# Sequence variants of a minibinder against a DUF3800 domain-containing protein

The target is a bacterial DUF3800 domain-containing protein.

Target sequence: MYVQVDQSGKIGDTKVPTVLAFSNAVGYAILIPATVKRACIQELRRRGKSGTTLYLQLFATGLYLLLKDYIQDLALVTIDVEYPGHDAEIKLYFLNLLRRAGIVVPAARIRFQHIGKKSGAHKRAKAVFTGATESDKVVGLGEILAEF

Starting binder sequence: HLSLMDQFAEFFRANHARRLAERRRREAEAGESGEERRRREEREFDEDLDEALRRFEELLRRQ

Here is the predicted structure of the unmutated complex.
């Protein structure tokens, strides 16, 4: 099964939530509330993380929370390019998170491409972001921090 | 004061970048097309990453 992944609300924009979604025949979306994002970033900075690397690791953690329960049943995951030039770093952190959870998938299963706004993943992420639809999961602070 | 994961990521990125630059020089002299290069580079990156993650997991297990 092939899926596309998109987001609405940039990780680094602490005034808004972030929604990560994948879509195919079955859609799924997680919401990271703005309050949770701010608290997480504050704690990670206290631990000495900073700059773009902090945001890349946080984004990869979001991908992990979105995909971990589904990834073994997926043949190809196409993720929208959010941080041009940093896709390789995100892939590295994401695959490591999966391995820490006992999930080994080949790196070739994960690819990054620009996904059009007509995609189901984009539409689902936007609908949750604007409040038109509820997310399937709201991510807690503890869930994110457990991965750091 | 870098975590083990941060040190691993830095090492992997630096080592892969060096190997990529060396390969690009050789293949440019051999006349590889841009599309062939892109496909090869994607394949090689994924292979390198799979290997590096396997070795990193083994390193952590020995701690």
């Amino acid at each position: 099964m092939y899926v596309q992944v998109d987001q609405s609300g940039k990780i680094g924009d602490t005034k808004v939530p972030t929604v990560l979604a994948f879509s195919n025949a079955v859609g799924y979306a997680i919401l990271i509330p703005a309050t949770v994002k701010r608290a997480c970033i504050q704690e990670l900075r206290r631990r000495g993380k900073s700059g773009t690397t902090l945001y890349l690791q946080l984004f990869a953690t979001g991908l992990y929370l979105l995909l971990k329960d589904y990834i073994q049943d997926l043949a190809l995951v196409t993720i929208d390019v959010e941080y041009p030039g940093h896709d390789a770093e995100i892939k590295l952190y994401f695959l490591n998170l999966l391995r820490r959870a006992g999930i080994v998938v080949p790196a070739a299963r994960i690819r990054f491409q620009h996904i059009g706004k007509k995609s189901g993943a984009h539409k689902r992420a936007k609908a949750v972001f604007t409040g038109a639809t509820e997310s399937d999961k709201v991510v807690g602070l503890g869930e994110i921090l457990a991965e750091f | 004061h870098l975590s083990l994961m941060d040190q691993f990521a830095e090492f992997f990125r630096a080592n892969h970048a060096r190997r990529l630059a060396e390969r690009r020089r050789r293949e440019a002299e051999a006349g590889e097309s841009g599309e062939e290069r892109r496909r090869r580079e994607e394949r090689e990156f994924d292979e390198d990453l799979d290997e590096a993650l396997r070795r990193f997991e083994e390193l952590l297990r020995r701690q």

All structures and effects on binding described here are computed predictions, not measurements.

1. The first trial makes two swaps in the binder's second helix, L49F and D50H. Leu49 lies against target Lys91, Leu92 and Leu95, while Asp50 touches target Pro106 and Ala107 and hydrogen-bonds to the Ala107 backbone. Predicted binding is much weaker, so the starting design remains the parent sequence, the best so far on which each trial builds. The variant cannot be placed reliably on the target. The ring at position 49 may crowd the interface, and histidine may lose the hydrogen bond, but the effects cannot be separated.

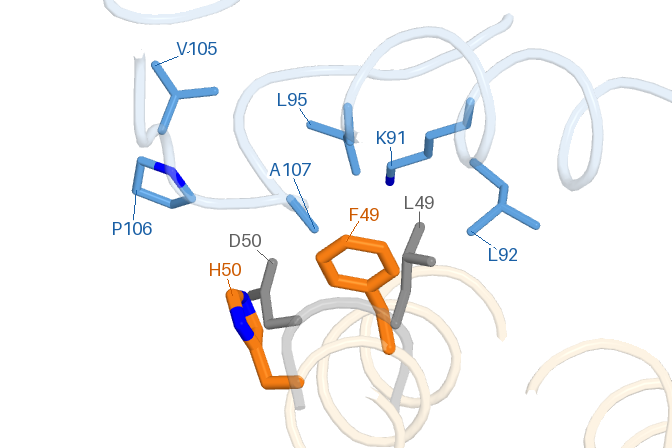
L49F and D50H near target Lys91, Leu92, Leu95, Pro106 and Ala107, with old side chains in gray, new ones in orange and target residues in blue. Here and below, any dashes link polar atoms that lie close in one sampled model; only those that persist from model to model count as bonds in the text.

2. Next, D50H is paired with D46Y. Binder Asp46, a helical turn from Asp50, forms a salt bridge with target Lys91 and touches target Ala107 and Ala108. The pair is predicted to impair binding severely and is dropped. No dependable binding position emerges. Tyrosine is bulky and cannot form the salt bridge, which may contribute, although D50H could also be responsible.

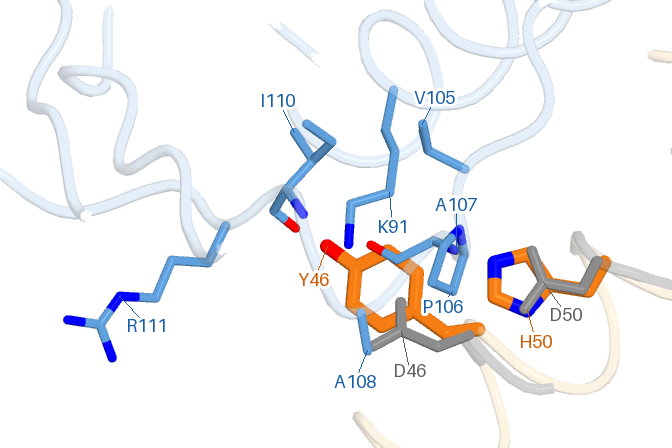
D46Y and D50H, overlaid on the parent's pose, near target Lys91, Pro106, Ala107 and Ala108.

3. F12M changes a residue in the binder's first helix whose ring rests on target Leu92. The swap is predicted to be harmful and is not kept. The binder's placement becomes uncertain, leaving the methionine's contacts unknown. A flexible chain probably covers the target leucine less well than a broad, rigid ring.

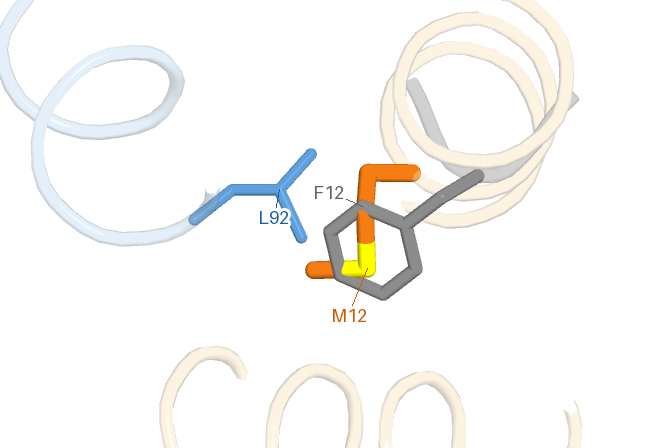
F12M beside target Leu92.

4. F8D replaces the binder phenylalanine one turn earlier, which also touches target Leu92. Predicted binding is weaker, and the parent sequence stands. The model gives no trustworthy arrangement of the complex. A likely cause is that aspartate removes nonpolar contact and puts a charge beside a hydrophobic side chain.

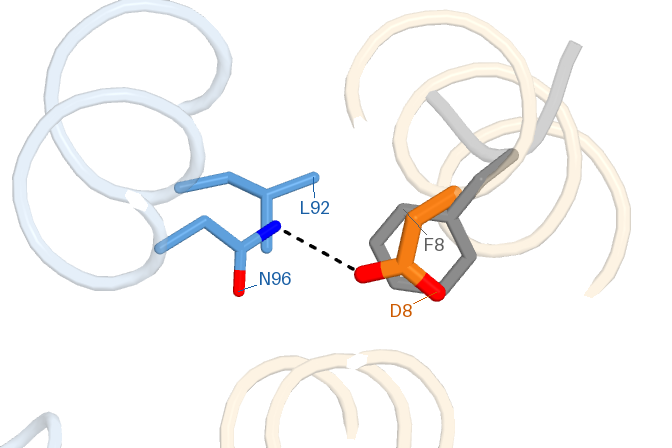
F8D with target Leu92 and Asn96.

5. E10L and N15L put leucines in the binder's first helix, where neither Glu10 nor Asn15 has a lasting contact with the target. The modelled interface improves greatly, and both swaps enter the parent sequence. The leucines make no consistent target contact either, but other binder residues adjust. Ser3 now meets target Phe148, Met5 gains target Gln57 and Leu97 while leaving Leu92 and Asn96, and Ala9 eases off target Leu92. Leucine favors helices, so the swaps may steady the binder's fold and seat this helix better. Neither can be credited alone.

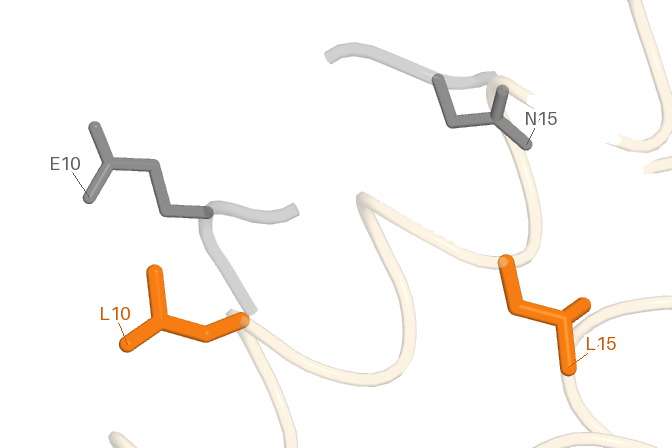
E10L and N15L, with no target residue close enough to be drawn.

6. F8M and D50P alter both binder helices. Phe8 now contacts target Leu92 and Asn96, and Asp50 still touches target Pro106 and hydrogen-bonds to the Ala107 backbone. Together the swaps are predicted to destabilize the complex greatly, and neither is retained. The variant's position is too uncertain to assign contacts. Proline probably distorts the helix as well as removing the hydrogen bond, and losing the ring at position 8 may add to the cost.

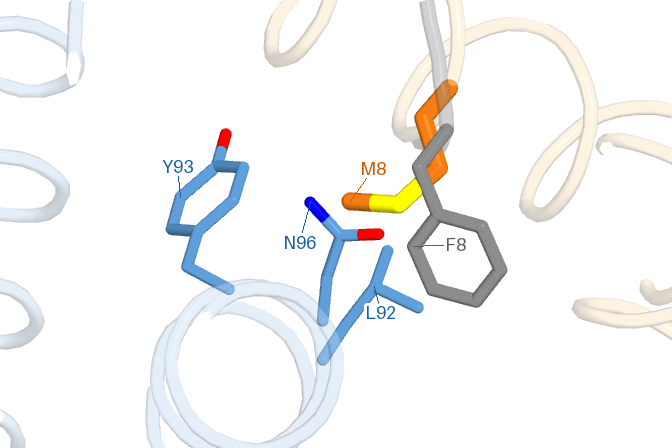
F8M near target Leu92, Tyr93 and Asn96.

7. L49Y acts on the binder leucine that sits among target Lys91, Leu92, Leu95 and Ala107. The modelled interface deteriorates sharply, so leucine stays. Tyr49 gives up the Lys91 contact and hydrogen-bonds to target Asn96, and the whole binder shifts. Binder Met5 moves from target Gln57 and Tyr93 to Arg100, and binder Ser3 leaves target Phe148. Binder Phe8 reaches target Arg99, while binder Arg38 hydrogen-bonds to the backbone of target Phe112, but these gains do not compensate. An aromatic ring seems too large for this site, which would also fit the trial containing L49F.

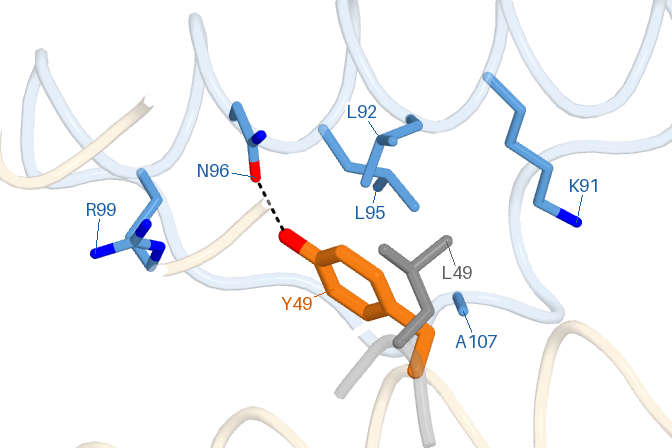
L49Y among target Lys91, Leu92, Leu95, Asn96, Arg99 and Ala107.

8. D46T puts threonine in place of the binder aspartate that pairs with target Lys91 and touches target Ala107. The swap is predicted to impair binding and is set aside. Thr46 lies against target Ala107 and Ala108 but forms no salt bridge. Contact with these small side chains apparently cannot replace the charge pair.

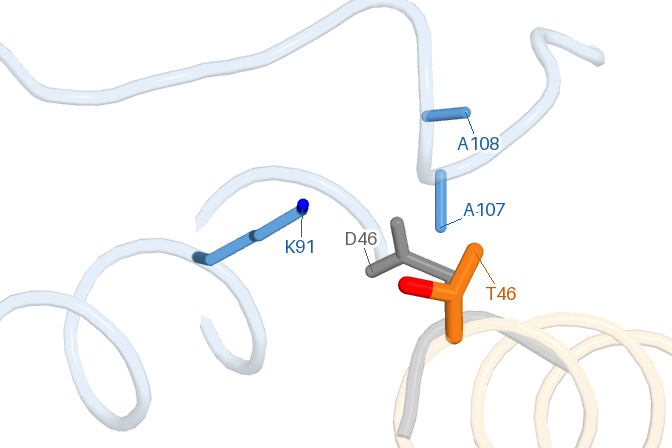
D46T with target Lys91, Ala107 and Ala108.

9. D46S tries serine at the same binder position, again replacing the partner of target Lys91. Predicted binding is weaker, and Asp46 is kept. Ser46 only grazes target Lys91, Ala107 and Ala108. Threonine keeps its packing and serine largely loses it, yet both fall behind, which points to the negative charge as the useful feature.

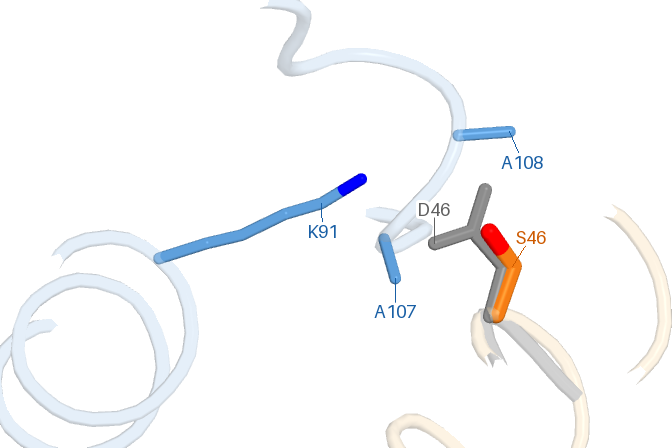
D46S with target Lys91, Ala107 and Ala108.

10. R54L replaces an arginine in the binder's second helix that has only marginal contact with target Arg99. Predicted binding is essentially unchanged, and the parent sequence is retained. Leu54 is just as peripheral. Removing a positive charge near another might be expected to help, but the arginines probably interact too little for it to matter.

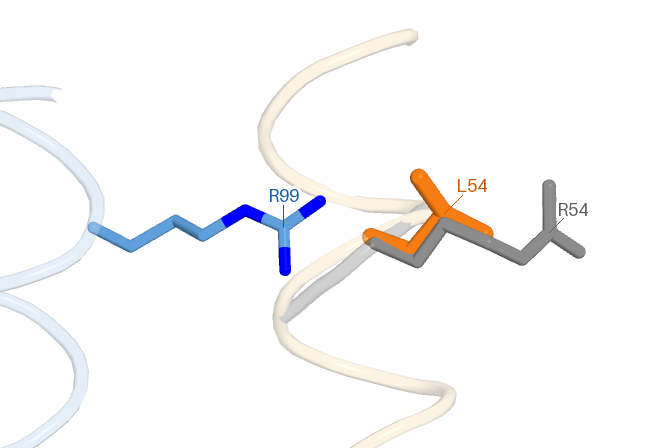
R54L near target Arg99.

11. L4W enlarges a residue near the start of the binder's first helix, where Leu4 brushes target Asn96 and Arg100. The swap is predicted to destabilize the complex and is discarded. Trp4 makes fuller contact with Arg100, so the contacts do not explain the result.

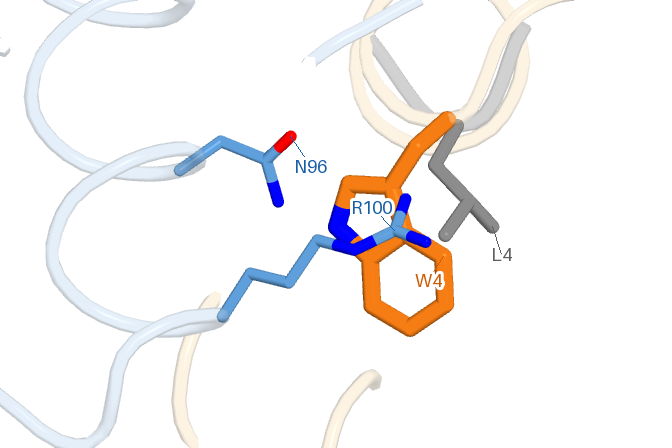
L4W beside target Asn96 and Arg100.

12. A9G removes a methyl group in the binder's first helix that only skims target Leu92 and Tyr93. The change is predicted to be harmless, though it brings no gain and is not carried forward. Gly9 keeps a faint contact with Leu92. The methyl group seems to add little to the interface in this parent sequence.

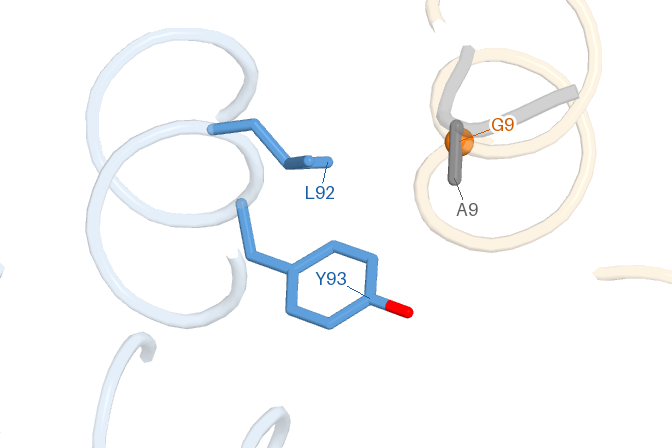
A9G near target Leu92 and Tyr93.

13. S3T adds a methyl group in the loop before the binder's first helix, where Ser3 rests against target Phe148. The modelled interface is about as good as before, and serine remains. Thr3 makes the same contact, suggesting that either small side chain suits this spot.

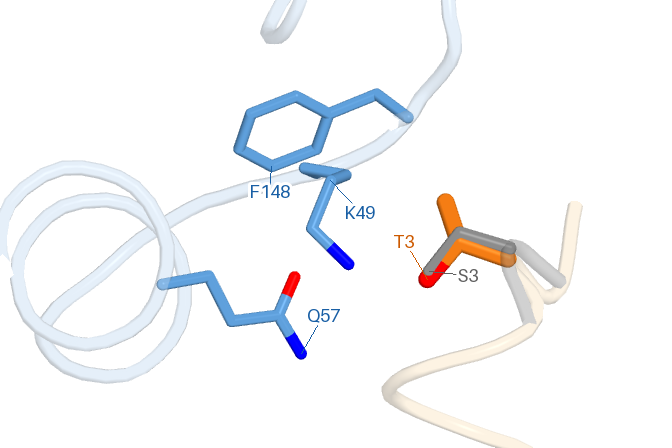
S3T with target Lys49, Gln57 and Phe148.

14. D50L changes binder Asp50 alone, the residue that touches target Pro106 and Ala107 and hydrogen-bonds to the latter's backbone. The modelled interface deteriorates, so the swap is dropped. Leu50 still touches Ala107 but loses the hydrogen bond and the Pro106 contact, and binder Leu49 also parts from Ala107. The target backbone here probably needs a hydrogen-bond acceptor, which leucine lacks.

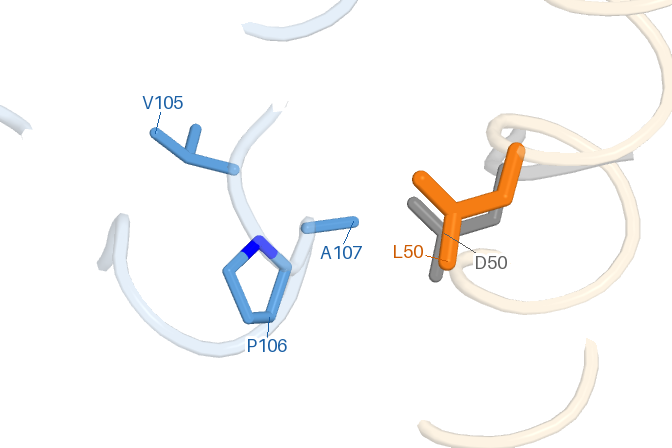
D50L beside target Val105, Pro106 and Ala107.

15. R54Y places an aromatic ring where binder Arg54 lies at the fringe of target Arg99. Predicted binding stays about level, and the parent sequence is unchanged. Tyr54 hardly engages Arg99, and binder Asp50 loses its contact with target Pro106. As with leucine, the side chain at position 54 appears to matter little, and the Pro106 contact looks dispensable.

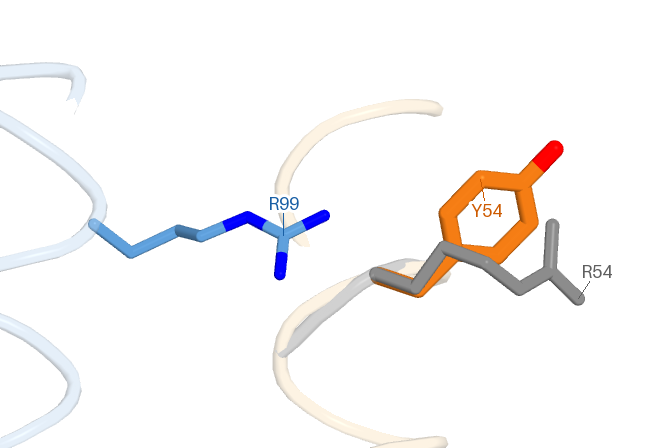
R54Y near target Arg99.

16. D50E and E57D lengthen one acidic side chain in the binder's second helix and shorten another. Asp50 hydrogen-bonds to the backbone of target Ala107, and Glu57 forms a salt bridge with target Arg99. The pair is predicted to be harmless, without an advantage, and is not adopted. Glu50 keeps the hydrogen bond but not the contact with target Pro106, while Asp57 forms salt bridges with target Arg99 and Arg100. Binder Leu49 loses contact with target Lys91 and Ala107. Keeping the carboxylates probably preserves the main polar interactions, though a gain and a loss could also be cancelling.

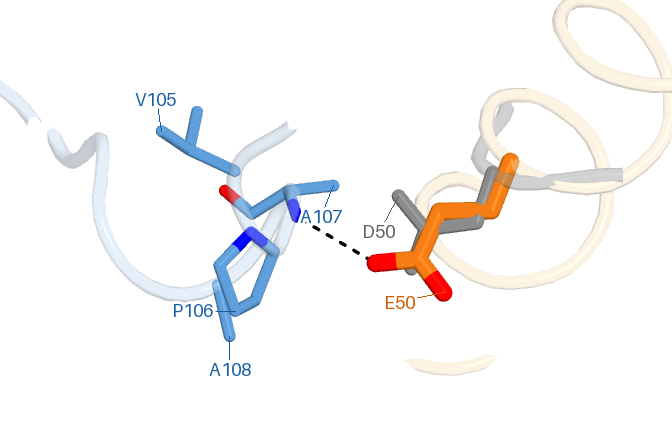
D50E with target Val105, Pro106, Ala107 and Ala108.

17. M5I and E57I put an isoleucine in each binder helix. Met5 nestles among target Gln57, Tyr93, Leu97 and Phe148, and Glu57 pairs with target Arg99. The combination is predicted to be harmful and is left out. Ile5 touches the same residues as methionine, whereas Ile57 lies against target Arg99 and Arg100 without a salt bridge. The lost charge pair is the more visible explanation, but a poorer fit of the branched side chain at position 5 cannot be excluded.

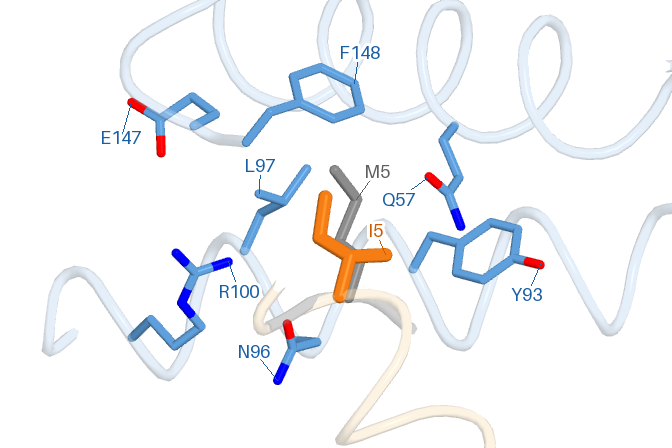
M5I among target Gln57, Tyr93, Leu97 and Phe148.

18. E29G changes the loop between the binder's helices, where Glu29 makes no persistent contact with the target. The swap is predicted to improve binding and joins the parent sequence. Gly29 has no regular target partner either, so direct contacts do not account for the gain. Glycine can adopt backbone angles that other residues disfavor, and it may ease the turn between the helices.

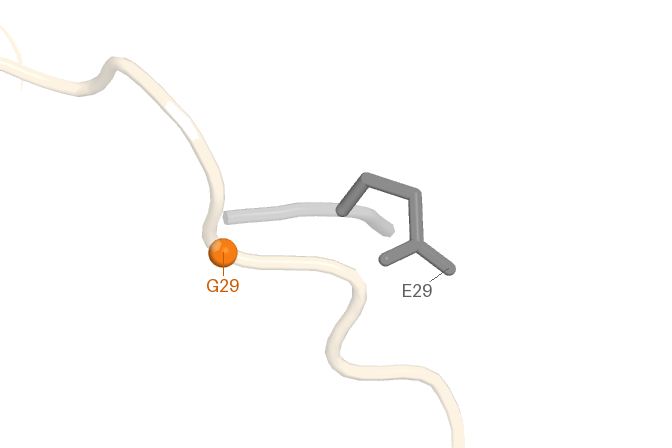
E29G, with no target residue near enough to be shown.

The best design overall carries E10L, N15L and E29G, and its predicted binding is much stronger than that of the starting design. Its interface is modelled with confidence.

Final binder sequence: HLSLMDQFALFFRALHARRLAERRRREAGAGESGEERRRREEREFDEDLDEALRRFEELLRRQ

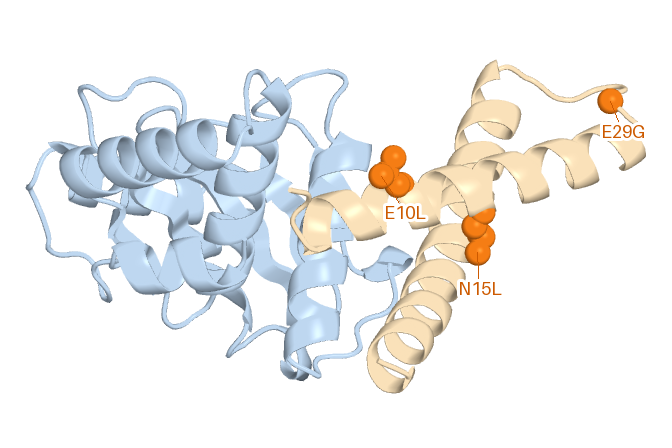
The whole final complex, with the target in pale blue, the binder in pale orange and the E10L, N15L and E29G positions as orange spheres.

Against this target, the predictions favor a pair of helices that lay nonpolar side chains along the target helix running through Ala88, Leu92 and Leu95. Binder Phe8 and Phe12 cover target Leu92, and the tested replacements point to keeping both rings. Position 49 suits a medium-sized aliphatic side chain such as leucine. Binder Met5 extends the nonpolar contact toward target Tyr93, Leu97 and Phe148. Binder Phe45 and Leu53 complete this face in the model, although no trial varies them.

Around this patch, the predictions favor acidic binder residues. Position 46 needs a negative charge for target Lys91, and position 50 suits a carboxylate that can hydrogen-bond to the backbone of target Ala107. An acid at position 57, facing target Arg99, also appears useful, though that evidence comes only from paired swaps. Binder Asp6 and Arg13 form modelled salt bridges with target Lys49 and Glu89, respectively, but their importance is untested.

The predictions argue against an aromatic ring at binder position 49, tryptophan at 4, aspartate at 8, methionine at 12, uncharged replacements at 46 or 50, and probably proline within a helix. Positions 3, 9 and 54 tolerate the swaps tried without benefit. The predicted gains come from residues outside the contact surface, the leucine pair at 10 and 15 and the glycine at 29, which plausibly help the binder hold its interface residues in place.